Designing a minibinder against ribosome-binding factor A

The starting design is a 76-residue minibinder that lays two helices against ribosome-binding factor A from a Candidatus Acetothermia bacterium.

Target sequence: MNPRVKARIEAEIQRELSDIIATELRDPVLKEFLPDIVGVELSANGQRATVYVFAGDEALREAVLSALARDAGFLRTELAHRMDLRRVPTLRFAWEDPLKRWPL

Starting design: SNEDYEGLSPEERARRLREALKRIAARHAKGLSKDIAIILEEVPDPRLALEAIAYVTEFYARSMLNSMELAVRRAQ

Modelled complex:
């Protein structure tokens, strides 16, 4: 995949998923502990996306990741409604403290 | 909070919202404090440590305010 196209898709996934999580989910864990998306990594073939998330406290890792995994199908479906892609990637969620993304 | 605001008086909605905002603030303060401690332990160059502290401080402030804004919207 063209690196500029890959980066564009990653940024769009990040924007759209952040909005879907904030506005469309009814999951009580995600409503209480709104996760931030700190990065998206699309696979080379564009079929899988790893969405890196953080919710302010390491103790929330398992609860937040479990909730996102439960909702992954719904999130992918909503993403498909918002993006003009032939194939919307499958979503995998991972936890990453923003400190680990520094320095650039 | 795990609770819906439906059926609550304006006073009870305000009380529940204040409680939610306090939990959001406490959670973000704890995370920020922990990251600053890690930076001070692991980044020996003090100029780089200050840059890392500035970075995580900005992240946690934005994250906190985004969570608080959502909590306010849900209480309306």

From the binder's first helix, R23 and K30 form salt bridges with target E32 and D57, while R27 lies against target F33 and D57 and hydrogen-bonds to the backbone of A55. Further along, binder D35, I38 and I39 gather around target L99. The second helix runs from target W102, met by binder A52 and Y55, across target V38 and F54, covered by binder F59 with help from Y60, to target A22 and L34, met by binder L70. Binder S63 hydrogen-bonds to target D36, and binder R74 to the backbone of target K31.

All structures and binding effects described here are computed, and however reasonable they look, none has been measured. Each trial is made on the best design so far and compared with it.

Trial 1 combines R27→Y in the first helix with L70→E in the second, and predicted binding is much weaker. The model cannot place this variant reliably, so its contacts are unknown. Tyrosine gives up the positive charge that R27 held near target D57, and glutamate brings a charge to where leucine met the nonpolar target residues A22 and L34. Either could be costly, and the changes are not carried forward.

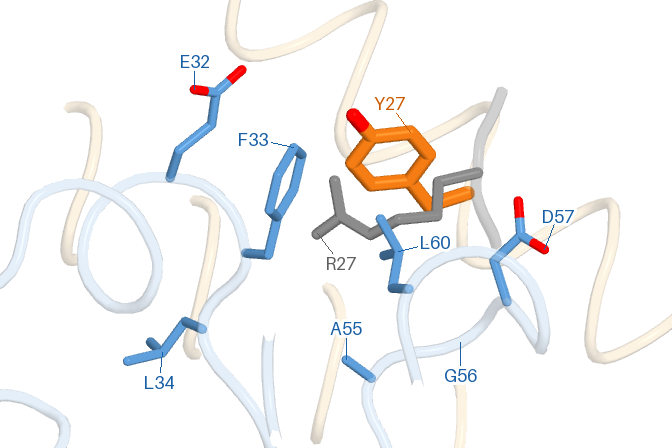
R27→Y, with the old side chain in gray, the new one in orange and target residues including F33, A55 and D57 in blue. Only one of the repeated predictions is pictured each time, with dashes for its possible hydrogen bonds; some don't hold up in repeat predictions, and the text doesn't count them.

Trial 2 makes A20→H in the first helix, which is predicted to strengthen binding. Alanine had no consistent contact with the target, whereas histidine reaches target E32 and hydrogen-bonds to it. Binder D4 also gains a salt bridge with target K31, and binder R74 a hydrogen bond to the backbone of target A22. A longer, polar side chain seems to put an idle position to use. This becomes the best design so far.

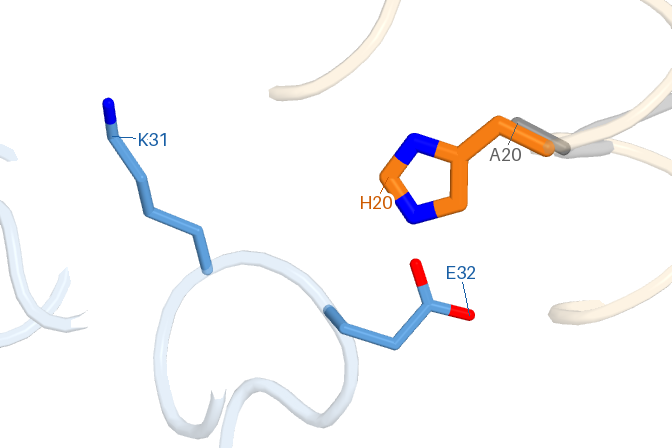
A20→H beside target K31 and E32.

Trial 3 pairs E3→R, in the N-terminal loop, with K30→F, in the first helix. The predicted effect is negative. Binder E3 had a salt bridge with target R26, and arginine, now of like charge, finds no lasting partner. Phenylalanine still touches target D57 but cannot pair with its charge as lysine did, and binder R27 loses its own contact with D57. Either lost salt bridge could account for the decline, and both changes are dropped.

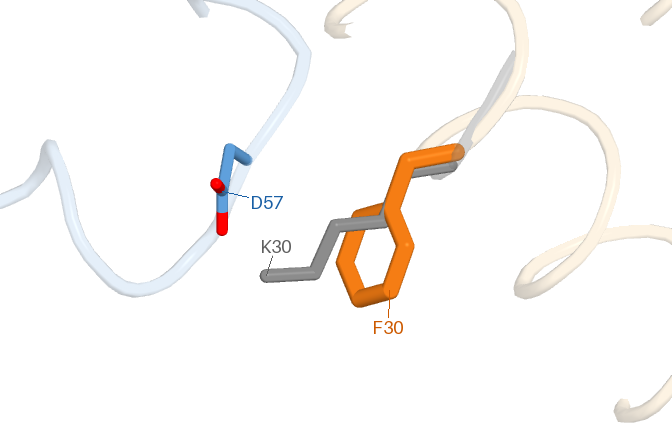
K30→F next to target D57.

Trial 4 makes H20→A and R23→M, both in the first helix, and the design is far less likely to bind, by the model. Alanine loses the hydrogen bond to target E32, and methionine only grazes E32 where arginine formed a salt bridge. Binder F59 also comes away from target F54. Going back to alanine undoes trial 2, so the larger size of this loss suggests that methionine adds a cost of its own. H20 and R23 stay.

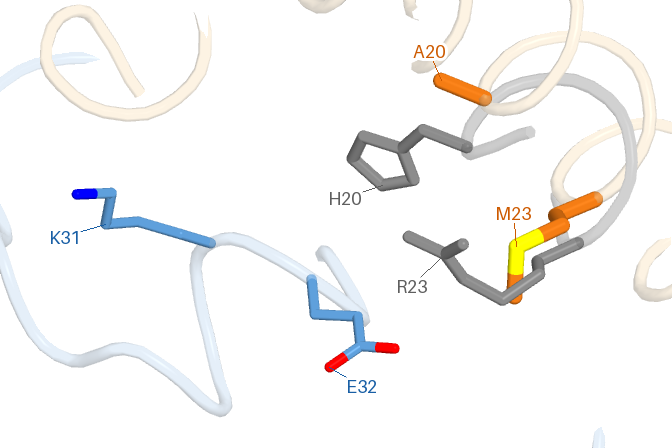
H20→A and R23→M, with target K31 and E32.

Trial 5 changes two residues of the second helix, Y60→E and R74→K, and is predicted to impair binding severely. No trustworthy bound arrangement emerges. Previously, Y60 rested on target F54, while R74 touched target K31 and hydrogen-bonded to the backbone of A22. Glutamate is a poor partner for an aromatic ring, and lysine is shorter than arginine with fewer ways to donate hydrogen bonds, but the two effects cannot be separated. Neither change is kept.

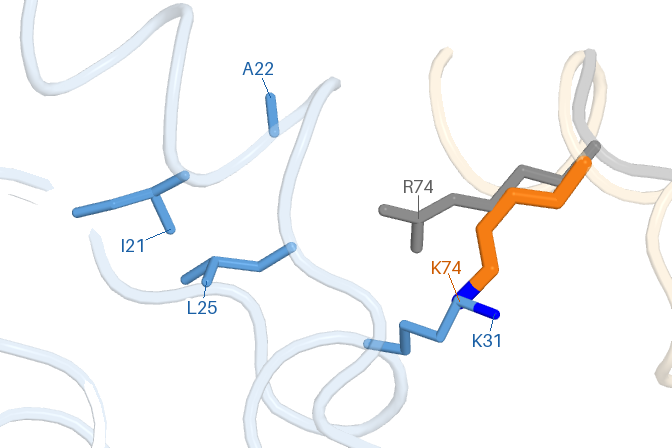
R74→K laid onto the earlier design's pose, near target I21, A22, L25 and K31.

Trial 6 makes K30→A alone, and predicted binding is weaker. Lysine lay against target D57 and formed a salt bridge with it; alanine makes no dependable contact, and binder R27 also slips off target L60. As with phenylalanine in trial 3, position 30 offers the aspartate no polar partner, which is a likely reason for the loss. K30 stays.

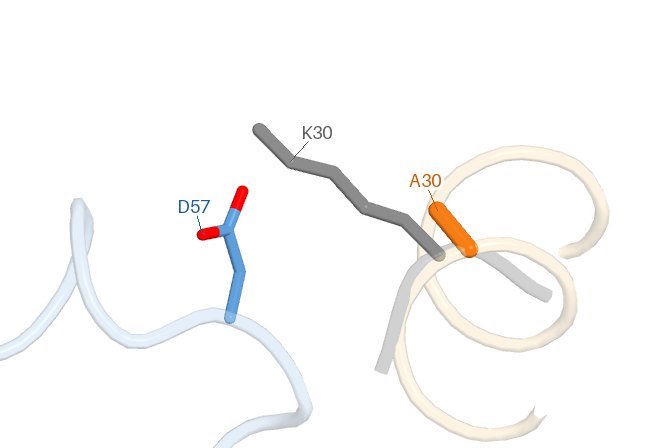
K30→A and target D57.

Trial 7 makes S1→N at the tip of the N-terminal loop, with essentially no predicted effect. Serine had no regular contact, and asparagine merely brushes target R26. Swapping small polar residues at a chain end apparently matters little, and the change is not taken up.

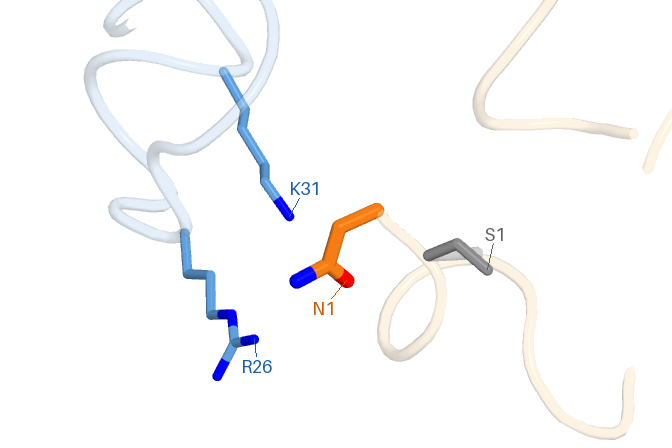
S1→N, with the old binder laid onto the new pose, near target R26 and K31.

Trial 8 makes L70→I in the second helix, and the predicted effect is positive. Isoleucine sits against target A22 and L34 just as leucine did, and binder H20 gains a close contact with target E32. The branch nearer the backbone may suit this nonpolar patch better, although the contacts do not really explain the gain. The I70 variant is now the best design so far.

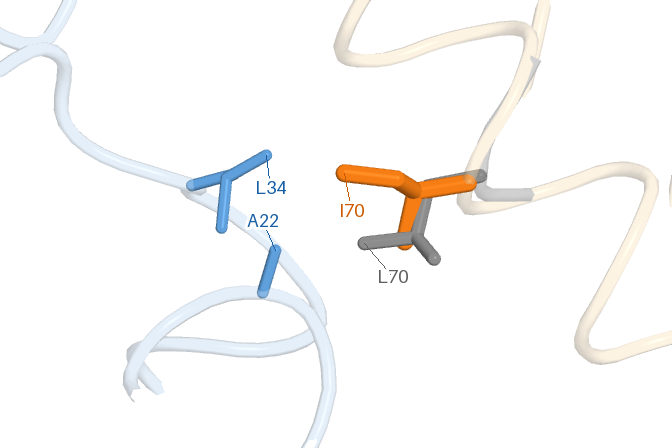
L70→I against target A22 and L34.

Trial 9 makes A52→K in the second helix, giving a design that is more likely to bind, by the model. Alanine touched only target W102. Lysine lies along both W102 and L99 and hydrogen-bonds to the backbone of L99, so its long hydrocarbon stem probably covers surface that alanine could not reach. Contacts shift elsewhere too: binder H20 reaches target L34 and binder R27 bonds to the backbone of target F33, while binder Y55 loses its hydrogen bond to the backbone of target P98. K52 is carried forward.

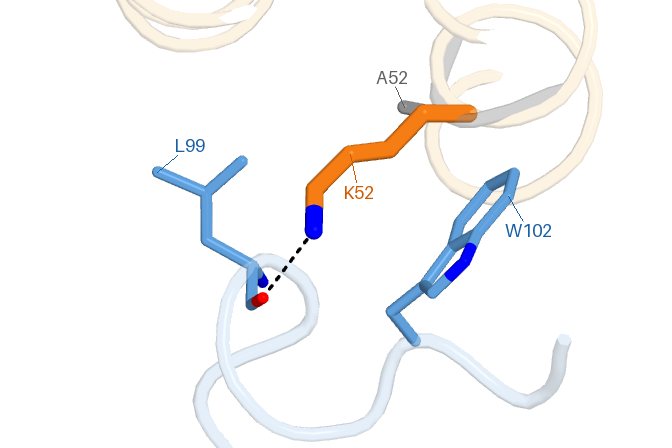
A52→K, with the old binder laid onto the new pose, beside target L99 and W102.

Trial 10 makes K30→S, and predicted binding is about the same. The salt bridge with target D57 gives way to a hydrogen bond from serine, and binder K34 picks up a salt bridge with D57. Set beside the alanine and phenylalanine variants, this suggests that D57 needs a polar partner, which need not be a lysine at position 30. The best design so far keeps K30.

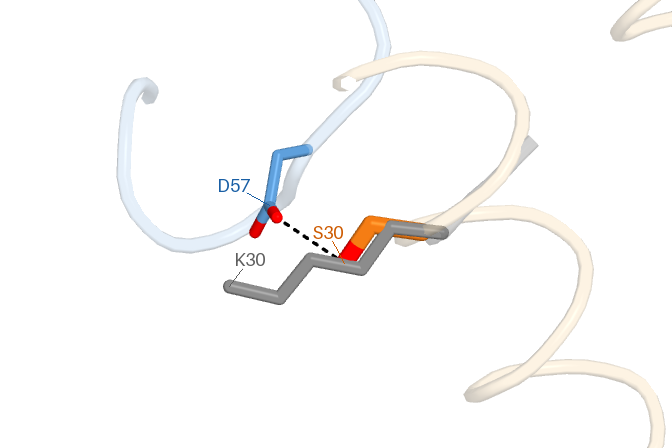
K30→S next to target D57.

Trial 11 makes R23→K in the first helix and leaves the design about as likely to bind, by the model. Lysine forms the same salt bridge with target E32 as arginine. Together with the methionine variant, this points to positive charge as the useful feature here. R23 is retained.

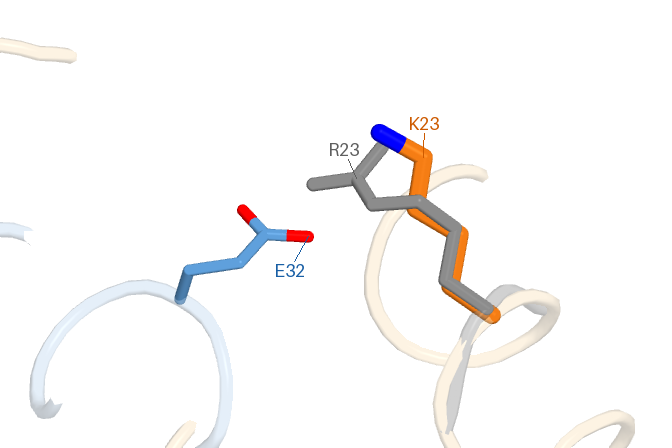
R23→K facing target E32.

Trial 12 makes D4→E in the N-terminal loop, and the predicted effect is neutral. Aspartate both nestled against target K31 and formed a salt bridge with it, and the longer glutamate keeps just the salt bridge. Either acid seems adequate, and D4 stays.

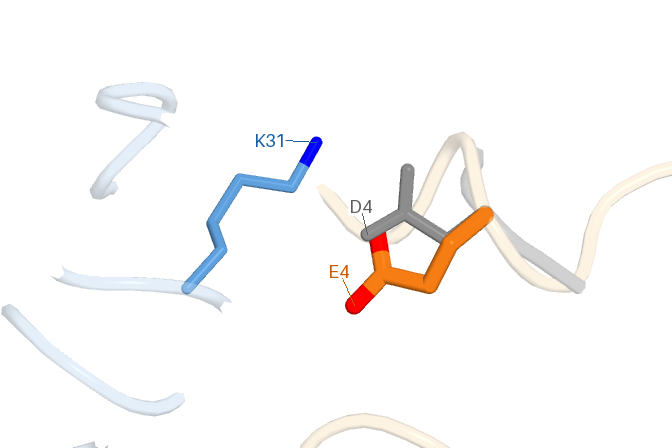
D4→E facing target K31.

Trial 13 makes K52→R, which is predicted neither to strengthen nor to weaken binding. Arginine still lies on target W102 but loses both the side-chain contact and the backbone hydrogen bond that lysine made with target L99. That hydrogen bond may therefore matter less than having a long side chain over the tryptophan. K52 remains.

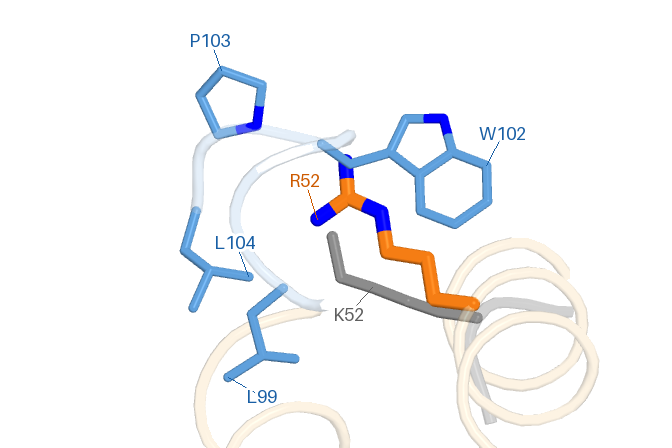
K52→R among target L99, W102, P103 and L104.

Trial 14 changes neighbors in the first helix, R27→I and H28→Y, and is predicted to improve binding. Isoleucine gives up arginine's hydrogen bonds to the backbone of target F33 and A55, but stays against F33 and L60 and adds G56. Histidine touched only target G56, whereas tyrosine spreads over F54, A55 and G56. Binder K34 gains a salt bridge with target D57, and binder E3 loses its bridge with target R26. Broader nonpolar contact plausibly outweighs the lost bonds, though neither change can be credited alone. Both enter the best design so far.

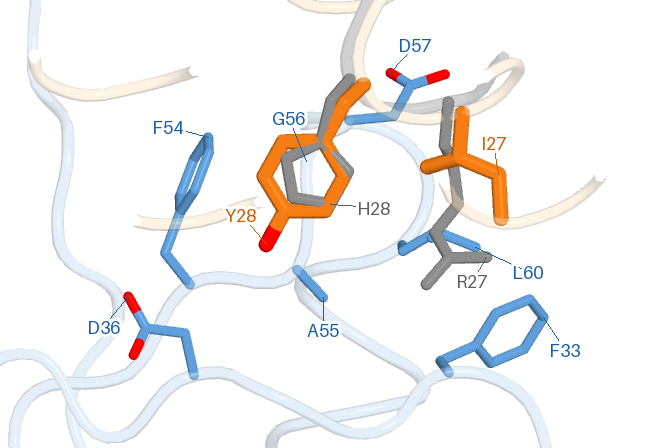
R27→I and H28→Y against target residues including F33, F54, A55, G56 and L60.

Trial 15 combines Y28→R in the first helix with N66→D in the second, and predicted binding is far weaker. Arginine gains a salt bridge with target D36 and a hydrogen bond to the backbone of A55, but leaves F54. Binder N66 had hydrogen-bonded to target D36, and aspartate instead sets one negative charge beside another. Binder K34 also loses target D57, and binder K52 loses target L99. Repulsion and the lost aromatic contact are both plausible causes, and the new salt bridge does not make up the difference. The changes are discarded.

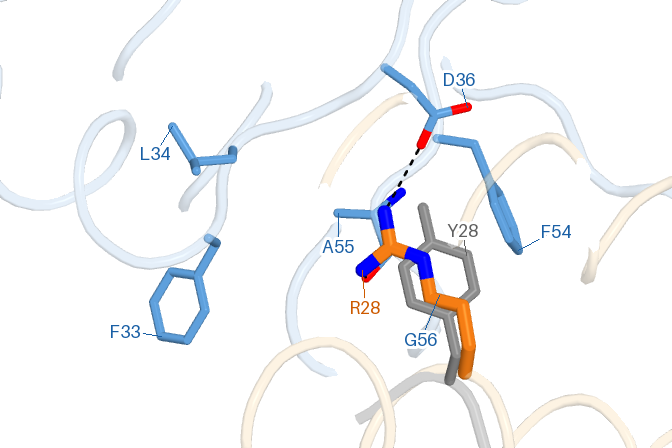
Y28→R near target D36, F54, A55 and G56.

Trial 16 makes N2→Q in the N-terminal loop, and predicted binding hardly moves. Asparagine only skimmed target A22, and glutamine has no persistent contact. Binder R74 loses touch with target L34, at no evident cost. Like position 1, this position seems peripheral, and N2 stays.

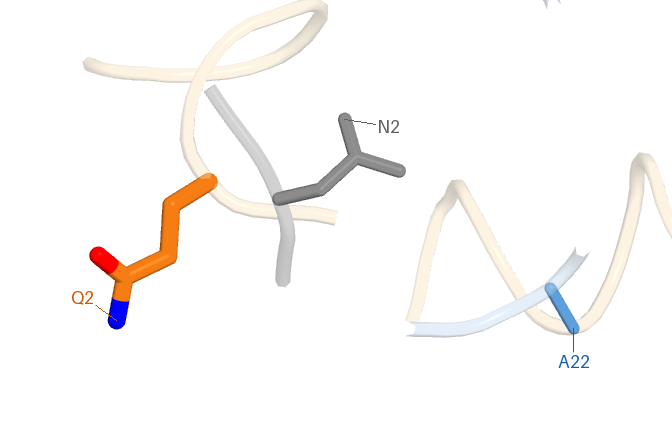
N2→Q near target A22.

Trial 17 makes H20→K and Y28→H in the first helix, which together are predicted to weaken binding. Lysine keeps histidine's contacts with target E32 and L34, and adds a salt bridge with E32 and a hydrogen bond to the backbone of K31. Histidine at position 28 retains only target G56, giving up F54 and A55. Since position 20 gains contacts, the lost tyrosine is the likelier cause, although it is not tested alone. H20 and Y28 are kept.

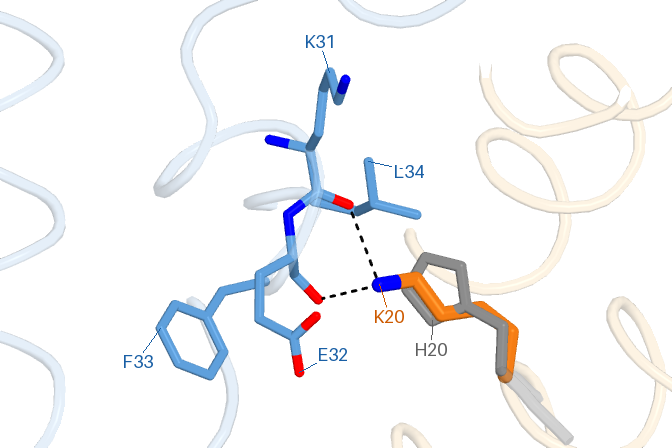
H20→K beside target K31, E32, F33 and L34.

Trial 18 makes K52→R again, now with I27 and Y28 present, and predicted binding is essentially unchanged. This time arginine keeps the hydrogen bond to the backbone of target L99 as well as the contact with W102, losing only its side-chain contact with L99. The outcome is alike with or without that bond, which supports the idea that either long basic residue serves. K52 stays.

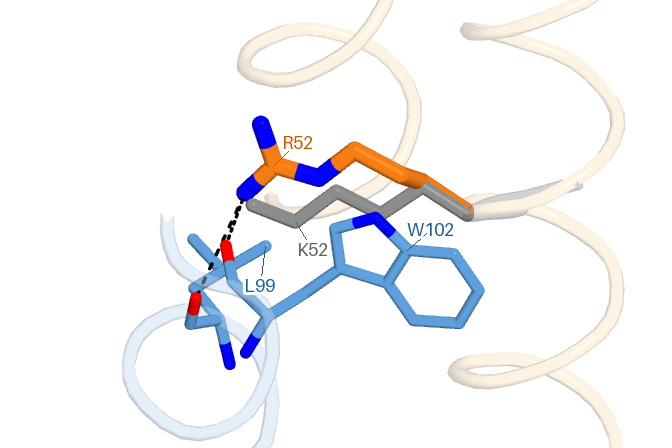
K52→R with target L99 and W102.

The best design overall is the one from trial 14, carrying A20→H, R27→I, H28→Y, A52→K and L70→I. By the model it is far more likely to bind than the starting design, and its interface is predicted with confidence.

Final design: SNEDYEGLSPEERARRLREHLKRIAAIYAKGLSKDIAIILEEVPDPRLALEKIAYVTEFYARSMLNSMEIAVRRAQ

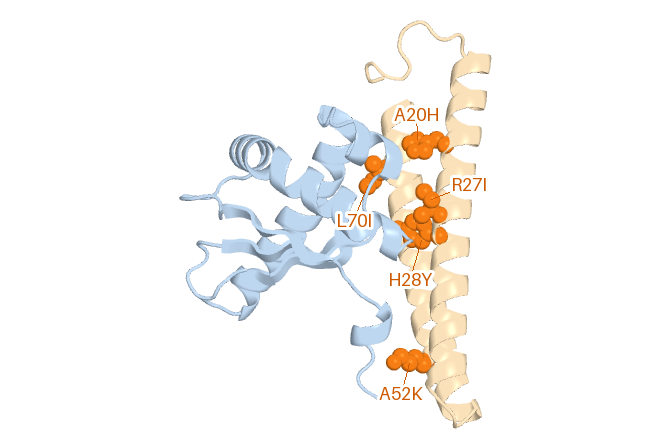
The whole final complex, with the target in pale blue, the binder in pale orange and the side chains that differ from the start as orange spheres.

Against this target, the predictions favor nonpolar contact in several patches, bordered by matched polar groups. Binder I27 and Y28, favored as a pair, cover target F33, L60 and the stretch from F54 to G56, with the aromatic binder residues F59 and Y60 also on F54. Isoleucine is preferred to leucine at binder position 70, against target A22 and L34. Position 52 does best with a long side chain, lysine or arginine, over target W102, while binder I38 and I39, never varied, flank target L99.

Among the polar contacts, the predictions favor histidine over alanine at binder position 20 and a positive charge at 23, both facing target E32. Target D57 is well served by lysine or serine at binder position 30, and is paired with binder K34 in the final design. Binder S63 and N66 offer neutral hydrogen-bonding groups to target D36, and either acid at binder position 4 suits target K31. Positions 1 and 2 tolerate the polar swaps tried.

The predictions argue against leaving target E32 or D57 without polar partners. They also suggest avoiding acids at binder positions 60, 66 and 70, and keeping the tyrosine at 28, though each of those changes was seen only in combination with another.